The target is a helix-turn-helix transcriptional regulator from Alcaligenaceae. Its binding site brings together a loop in the middle of the chain and a helical region nearer the C-terminus.

Target sequence: MNVTHTAAAGRAFTGRGPVDAIRPEGLYRWKEFADRIPYSRETWRQRVNAGTAPKPAQQTGACTAWRGQDLLDWLADPMGYKAPSPETA

The starting design, an 88-residue minibinder: SFFGISEKTYERLKKKFEELAEELKKKTGKGPSEEEINRFINFLAFYAKNKEKLLKVLEDLKNDPKIGEFVKLASELIKKNYDEIFSD

Co-folded model of the target and the binder:
Amino acid sequence: MNVTHTAAAGRAFTGRGPVDAIRPEGLYRWKEFADRIPYSRETWRQRVNAGTAPKPAQQTGACTAWRGQDLLDWLADPMGYKAPSPETA
Amino acid sequence: SFFGISEKTYERLKKKFEELAEELKKKTGKGPSEEEINRFINFLAFYAKNKEKLLKVLEDLKNDPKIGEFVKLASELIKKNYDEIFSD
Repeated sequence: MNVTHTAAAGRAFTGRGPVDAIRPEGLYRWKEFADRIPYSRETWRQRVNAGTAPKPAQQTGACTAWRGQDLLDWLADPMGYKAPSPETA
Repeated sequence: SFFGISEKTYERLKKKFEELAEELKKKTGKGPSEEEINRFINFLAFYAKNKEKLLKVLEDLKNDPKIGEFVKLASELIKKNYDEIFSD
């Protein structure tokens, strides 16, 4: 199997359910990482709004996704995590 | 995969946490679901090999308004039984 066929098969497996591992360069929707978050979706939203969980890297229409590096940073120190301040204060 | 803990450790945690959740529900009318327990175990697995960090994460989670009561019970259970639970 050449690389192009492997890449196409890999694409078909993404974004459907929990991922095995969060990669720094990936983009992940809630359902893909929620199985390792101790909060409900609503509590996670509240923590995002409060700056104690990462802001989504992509939030357009019905698509909300988090950068893998930001999720890994939060997991490394979930109680000490602080989201960056807004660019314009 | 069980996020860096053995299947045996996962099952020990799950059995103990389900028992805690049932007792909490009997006393207060509230308790985590099976899905919430599974997510909690998956979360704790990230810290399982460092007892001090595991206990610190649990201490901070006790203040969570939604899961804090359960976390208080789980923290005491882990403190008393860490070596048994994480024996492999």

The target's loop offers the charged Asp35 and Arg36, followed by Ile37, Pro38 and Tyr39, while the stretch from Trp74 to Met79 is mostly nonpolar. The binder faces them with Arg39, Asn42, Phe43, Phe46 and Tyr47 of helix 2, along with Phe3 and part of helix 3.

None of these binders has been made or assayed, so all structures and binding effects are predictions. Each step alters the reference, meaning the best design so far, and is compared with it.

Problem 1. What does E76D, in the binder's helix 4, do to binding?

Solution. Predicted binding is about the same, and the change is not kept. Neither glutamate nor the shorter aspartate keeps in touch with the target. Elsewhere, binder Arg39 loses its hydrogen bond to the backbone of target Ile37, at no evident cost.

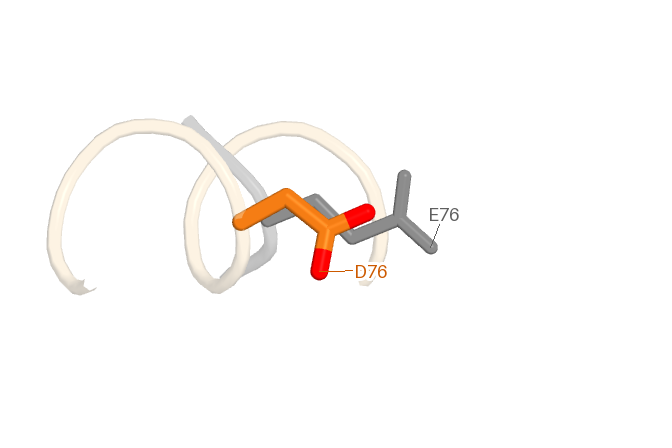
E76D, with the old side chain gray and the new one orange; target residues, blue in the close-ups, are too distant to appear here. Here and below, any dashes link polar atoms that lie close in one sampled model; the text goes by what most predictions agree on, which may be fewer bonds.

Problem 2. How does the binder fare with R39M and F43Y in helix 2, plus I67P in helix 4?

Solution. It is predicted to bind far worse. In the reference, binder Arg39 lies against target Ala34 and Asp35, Phe43 nestles among target Pro38, Trp74, Leu75 and Pro78, and Ile67 grazes Pro38. The variant cannot be placed reliably. A lost charge, an added hydroxyl and a proline within a helix are all plausible causes.

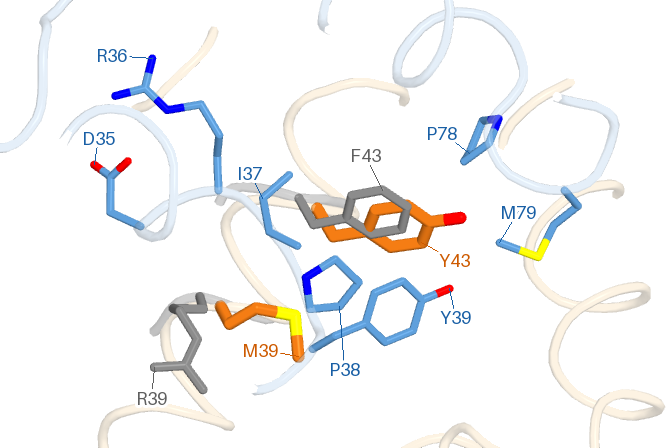
F43Y and R39M laid onto the reference pose, near target Asp35 to Tyr39, Pro78 and Met79.

Problem 3. What happens with F43E alone?

Solution. The predicted loss is large, and no dependable binding arrangement emerges. The binder's phenyl ring occupies a hydrophobic pocket, where glutamate would probably lose its surrounding water without finding a compensating partner.

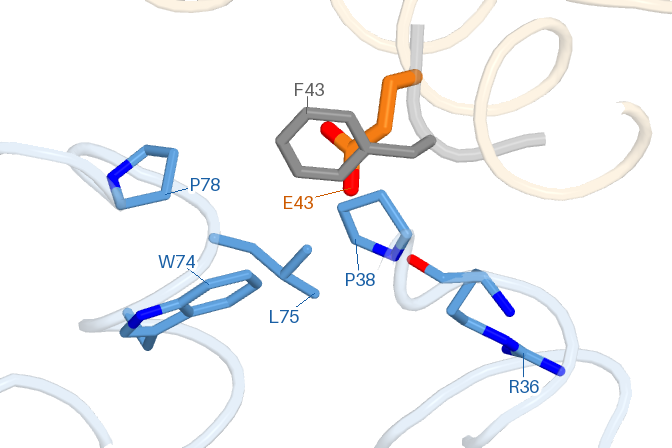
F43E superimposed on the reference pose, among target Arg36, Pro38, Trp74, Leu75 and Pro78.

Problem 4. What about F46E, one turn along helix 2?

Solution. This variant is predicted to bind much worse, and its position on the target is uncertain. Binder Phe46 rests against target Arg36 and Leu75. Glutamate could in principle pair with the arginine, but that apparently cannot replace the ring's broad surface.

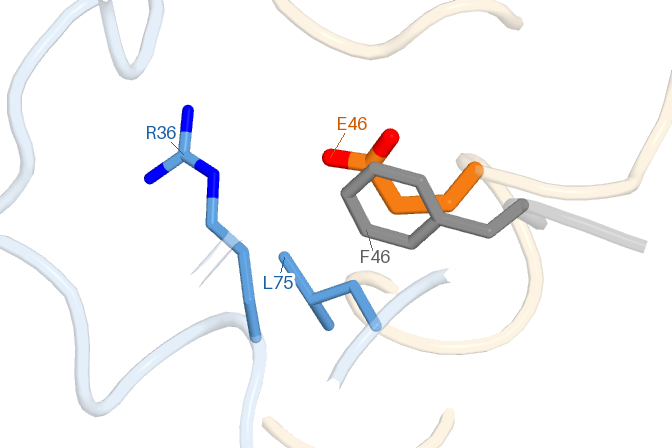
F46E beside target Arg36 and Leu75.

Problem 5. How does F43W, exchanging one aromatic side chain for another, turn out?

Solution. It brings a large predicted loss, with no trustworthy placement. Tryptophan is largely nonpolar, so the likely trouble is fitting its double ring where phenylalanine sits, between target Pro38 and Pro78.

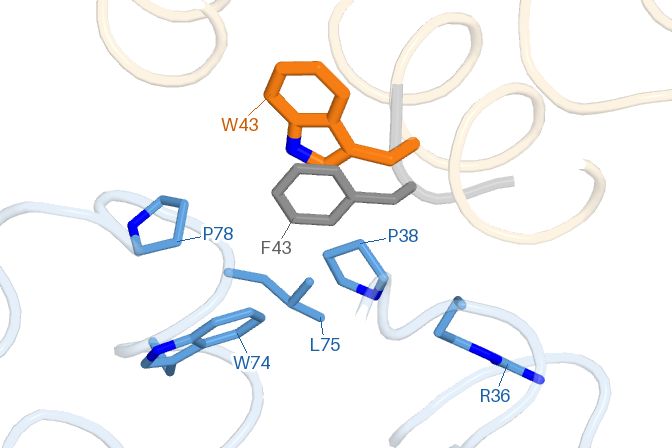
F43W laid onto the reference pose, with target Arg36, Pro38, Trp74, Leu75 and Pro78.

Problem 6. What follows from K53Y and L61V in helix 3, together with I67F?

Solution. Predicted binding falls sharply. In the reference, binder Lys53 hydrogen-bonds to the backbone of target Ala76, and Leu61 leans on target Tyr39. The changes might disrupt both contacts and crowd target Pro38 at binder position 67, but the modelled complex is too uncertain to tell, and no single change can be blamed.

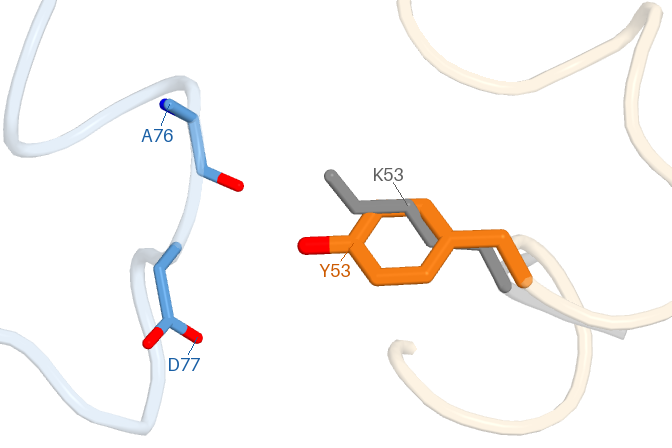
K53Y overlaid on the reference pose, next to target Ala76 and Asp77.

Problem 7. What is the effect of K49G, in the loop between binder helices 2 and 3?

Solution. The result is a predicted loss. Neither residue has a lasting target contact, although binder Asn42 stops packing against target Asp35. Glycine may loosen the link between the helices; the contacts alone give no clear explanation.

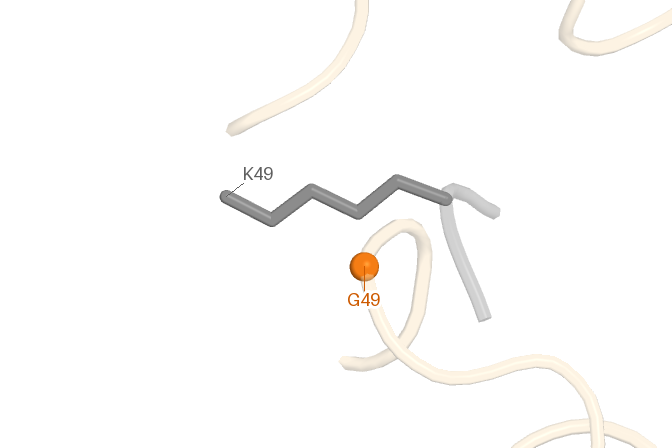
K49G, with no target residue near enough to be drawn.

Problem 8. How do F40K and F46K in helix 2, combined with I67T, compare with the reference?

Solution. The combination is predicted to bind worse. Binder Lys40 packs against target Pro38 and bonds to its backbone, where phenylalanine only brushed it, and Thr67 has no steady contact. Lys46 trades the ring's packing for a hydrogen bond to the backbone of target Leu75. Binder Asp60 and Asp64 gain bonds to target Tyr39 and Thr43, but binder Asn42 and Phe43 lose packing. The added hydrogen bonds seem not to repay the poorer fit.

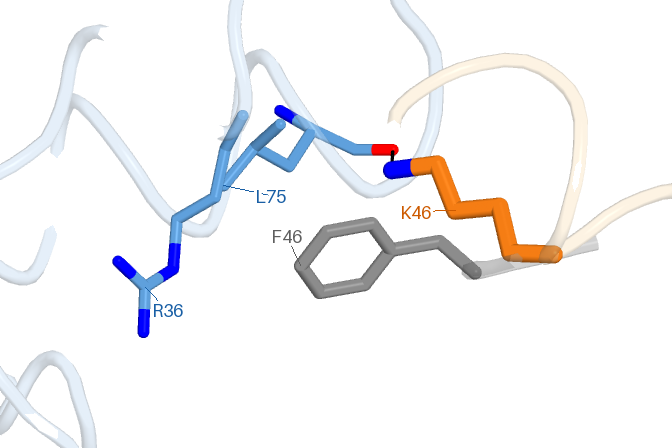
F46K with target Arg36 and Leu75.

Problem 9. What does F43H do?

Solution. It gives a predicted loss. The binder sits differently, with His43 bonding to the backbone of target Leu75 and touching Ala76 and Pro78, but no longer Pro38 or Trp74. A smaller, more polar ring appears less suited to filling the pocket.

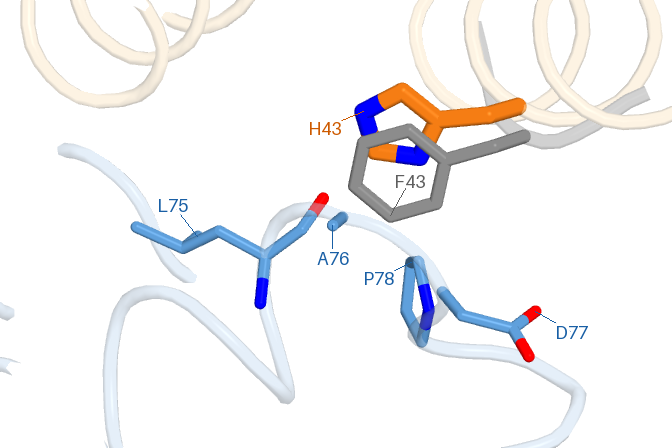
F43H, with the old binder laid onto the new pose, near target Leu75 to Pro78.

Problem 10. What comes of K66E, a charge reversal in the loop before binder helix 4?

Solution. It gives a predicted gain and becomes the reference. Lys66 has no regular partner on the target, whereas Glu66 hydrogen-bonds to target Thr43. A carboxylate is a good acceptor for a threonine hydroxyl, and here it probably adds an attachment without sacrificing an existing one.

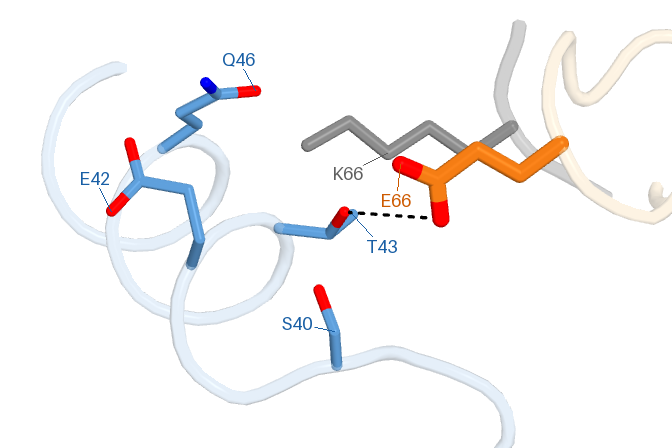
K66E near target Ser40, Glu42, Thr43 and Gln46.

Problem 11. With Glu66 in place, how does F46Y fare?

Solution. Predicted binding is essentially unchanged, so the reference keeps Phe46. Tyrosine preserves the packing against target Arg36 and Leu75 and adds a hydrogen bond to Arg36. The ring seems to matter more than the extra bond.

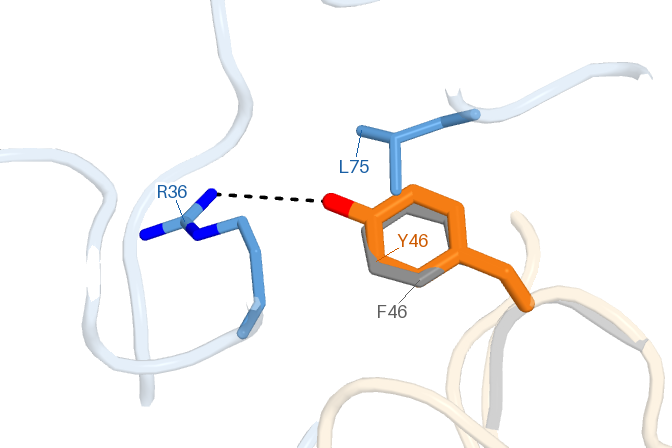
F46Y, with the old binder overlaid on the new pose, beside target Arg36 and Leu75.

Problem 12. What happens when helix 2 takes N42M?

Solution. A large predicted loss follows. Binder Asn42 bonds to the backbone of target Asp35 and fits against Asp35 and Arg36. Methionine keeps only the Arg36 contact, and binder Phe46 loses its own contact with that arginine. The short amide probably helps hold the helix against the target's loop.

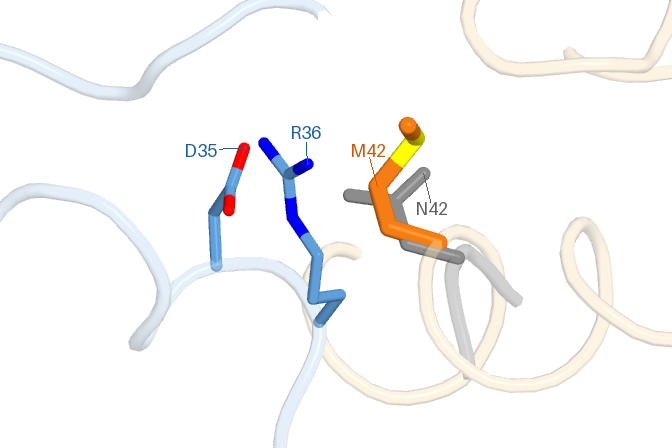
N42M next to target Asp35 and Arg36.

Problem 13. How does the binder respond to F46E and Y47H in helix 2, along with I67N?

Solution. It is predicted to bind far worse, and no convincing complex forms in the model. The changes replace the rings that cover target Arg36, Leu75 and Pro78, and make the residue near target Pro38 polar. F46E was damaging alone in step 4 and may be enough here; the share of the other two is unknown.

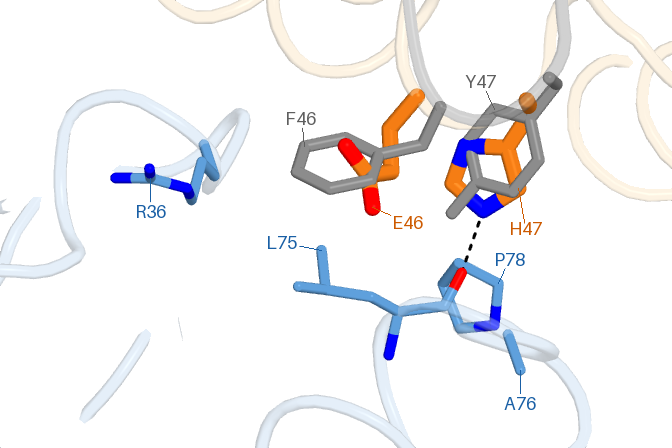
Y47H and F46E with target Arg36, Leu75, Ala76 and Pro78.

Problem 14. What is the effect of R39F in helix 2?

Solution. Binding is predicted to be much weaker. In the current reference, binder Arg39 lies against target Asp35. Phenylalanine finds no stable contact, and the binder shifts. A flexible, positive side chain plausibly suits this acidic spot better than a rigid ring.

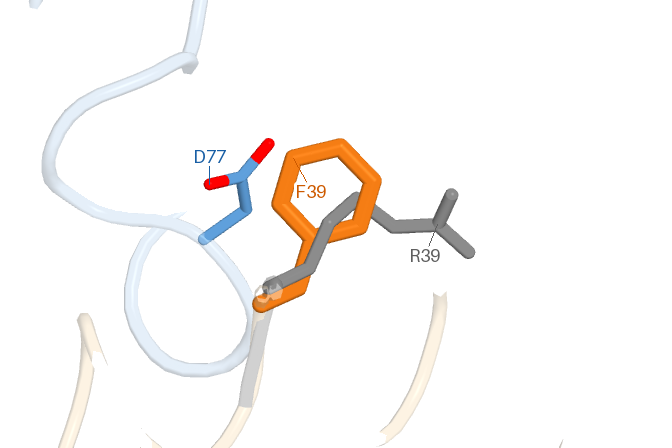
R39F, with the old binder laid onto the new pose and target Asp77 drawn.

Problem 15. How does Y47M turn out?

Solution. It is predicted to bind worse. Binder Tyr47 bonds to the backbone of target Leu75 and packs against Leu75 and Pro78, while methionine reaches only Pro78. Binder Phe46 also loses touch with target Arg36. Helix 3 gains contacts with target Tyr39, Arg47 and Asp77, apparently too little to compensate.

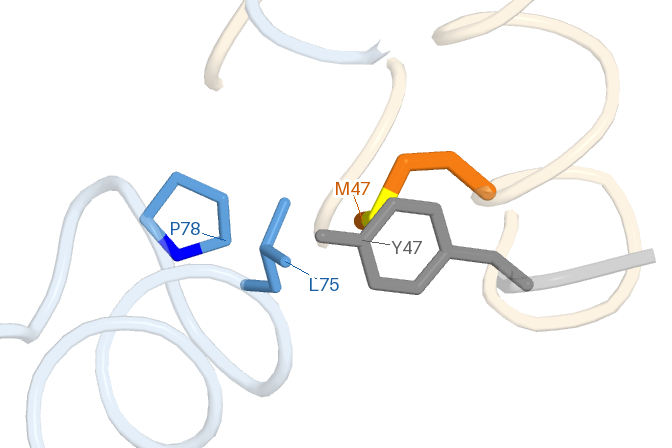
Y47M beside target Leu75 and Pro78.

Problem 16. What does N42E do to binding?

Solution. The predicted loss is large, leaving the binder's placement unresolved. Unlike asparagine, glutamate cannot donate a hydrogen bond to a backbone carbonyl, and it would bring negative charge close to target Asp35. As with methionine, the missing amide is a likely cause.

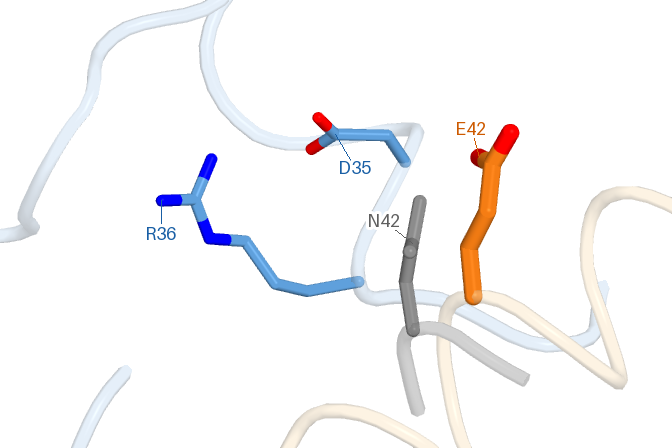
N42E with target Asp35 and Arg36.

Problem 17. What about Y47L?

Solution. This variant is predicted to bind better and becomes the reference, retaining Glu66. Binder Leu47 gives up the bond to target Leu75 and settles against Ala76 and Pro78. Binder Lys53 exchanges its bond to the Ala76 backbone for packing and a salt bridge with target Asp77, and binder Asp60 forms a salt bridge with target Arg47. That last bridge also appeared with methionine, so leucine's compact fit and the Asp77 pairing are likelier explanations.

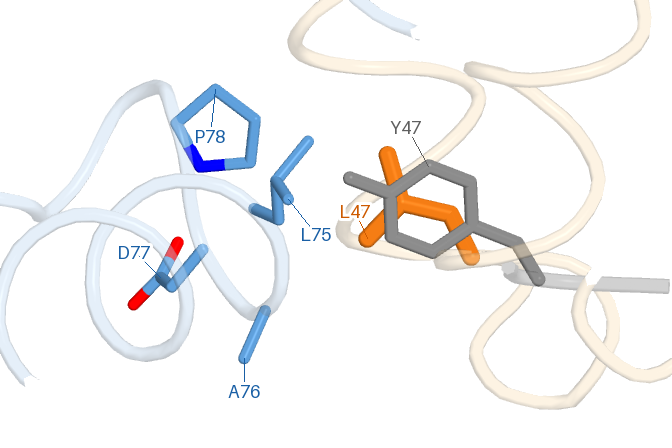
Y47L among target Leu75, Ala76, Asp77 and Pro78.

Problem 18. How does F43Y fare as a single change to this reference?

Solution. It produces a large predicted loss, with no reliable docking. Only a hydroxyl is added, which suggests that the pocket around binder Phe43 lacks either the room or a polar partner for it.

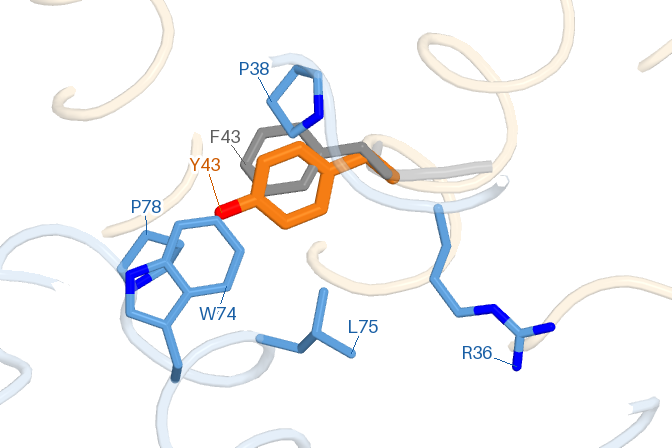
F43Y superimposed on the reference pose, with target Arg36, Pro38, Trp74, Leu75 and Pro78.

Problem 19. What results from F3Y in the binder's N-terminal loop, F46Y in helix 2 and L54M in helix 3?

Solution. Together they give a predicted gain, and all are kept. Both tyrosines preserve the packing of the rings they replace. Binder Tyr3 adds hydrogen bonds to target Asp35 and Arg36, Tyr46 adds one to Arg36, and position 54 still has no steady target contact. F46Y alone was neutral on an earlier reference, which hints at a role for Tyr3, but this step isolates none of the changes.

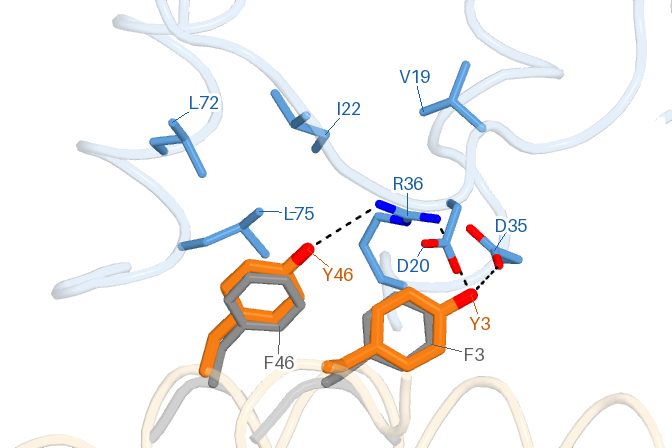
F46Y and F3Y with nearby target residues, including Asp20, Asp35, Arg36 and Leu75.

The best design carries F3Y, F46Y, Y47L, L54M and K66E, and is predicted to bind far better than the start, with a confidently modelled interface.

Final sequence: SFYGISEKTYERLKKKFEELAEELKKKTGKGPSEEEINRFINFLAYLAKNKEKMLKVLEDLKNDPEIGEFVKLASELIKKNYDEIFSD

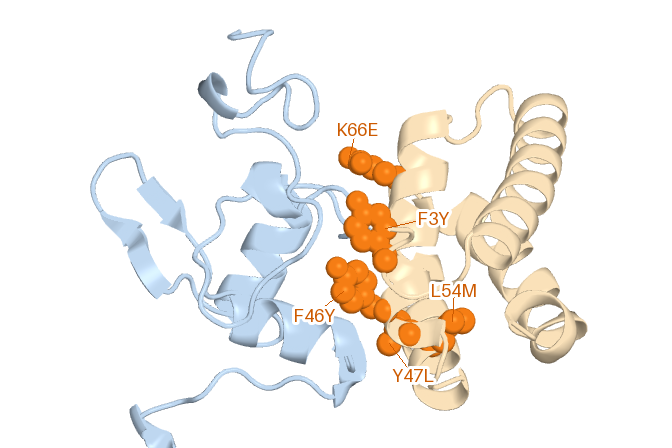
The whole final complex, with the target pale blue, the binder pale orange and side chains that differ from the start shown as orange spheres.

The predictions favor a binder whose helix 2 supplies a closely fitted nonpolar centre. Position 43 calls for phenylalanine, set among target Pro38, Trp74, Leu75 and Pro78. Position 46 does best with phenylalanine or tyrosine across target Arg36 and Leu75, and position 47 with leucine against target Ala76 and Pro78. Along the target's loop, binder Asn42 and Arg39 are preferred, both reaching the backbone with hydrogen bonds.

Around that centre, the predictions favor polar groups that add contacts while preserving packing: binder Glu66 toward target Thr43 and, as part of a combination, Tyr3 toward target Asp35 and Arg36. Binder Lys53 and Asp60 complement the charges of target Asp77 and Arg47, though neither was varied alone. The changes to avoid are replacing Phe43, even with another aromatic residue, putting a charge at 46, removing the amide at 42, and using phenylalanine at 39, methionine at 47 or glycine at 49.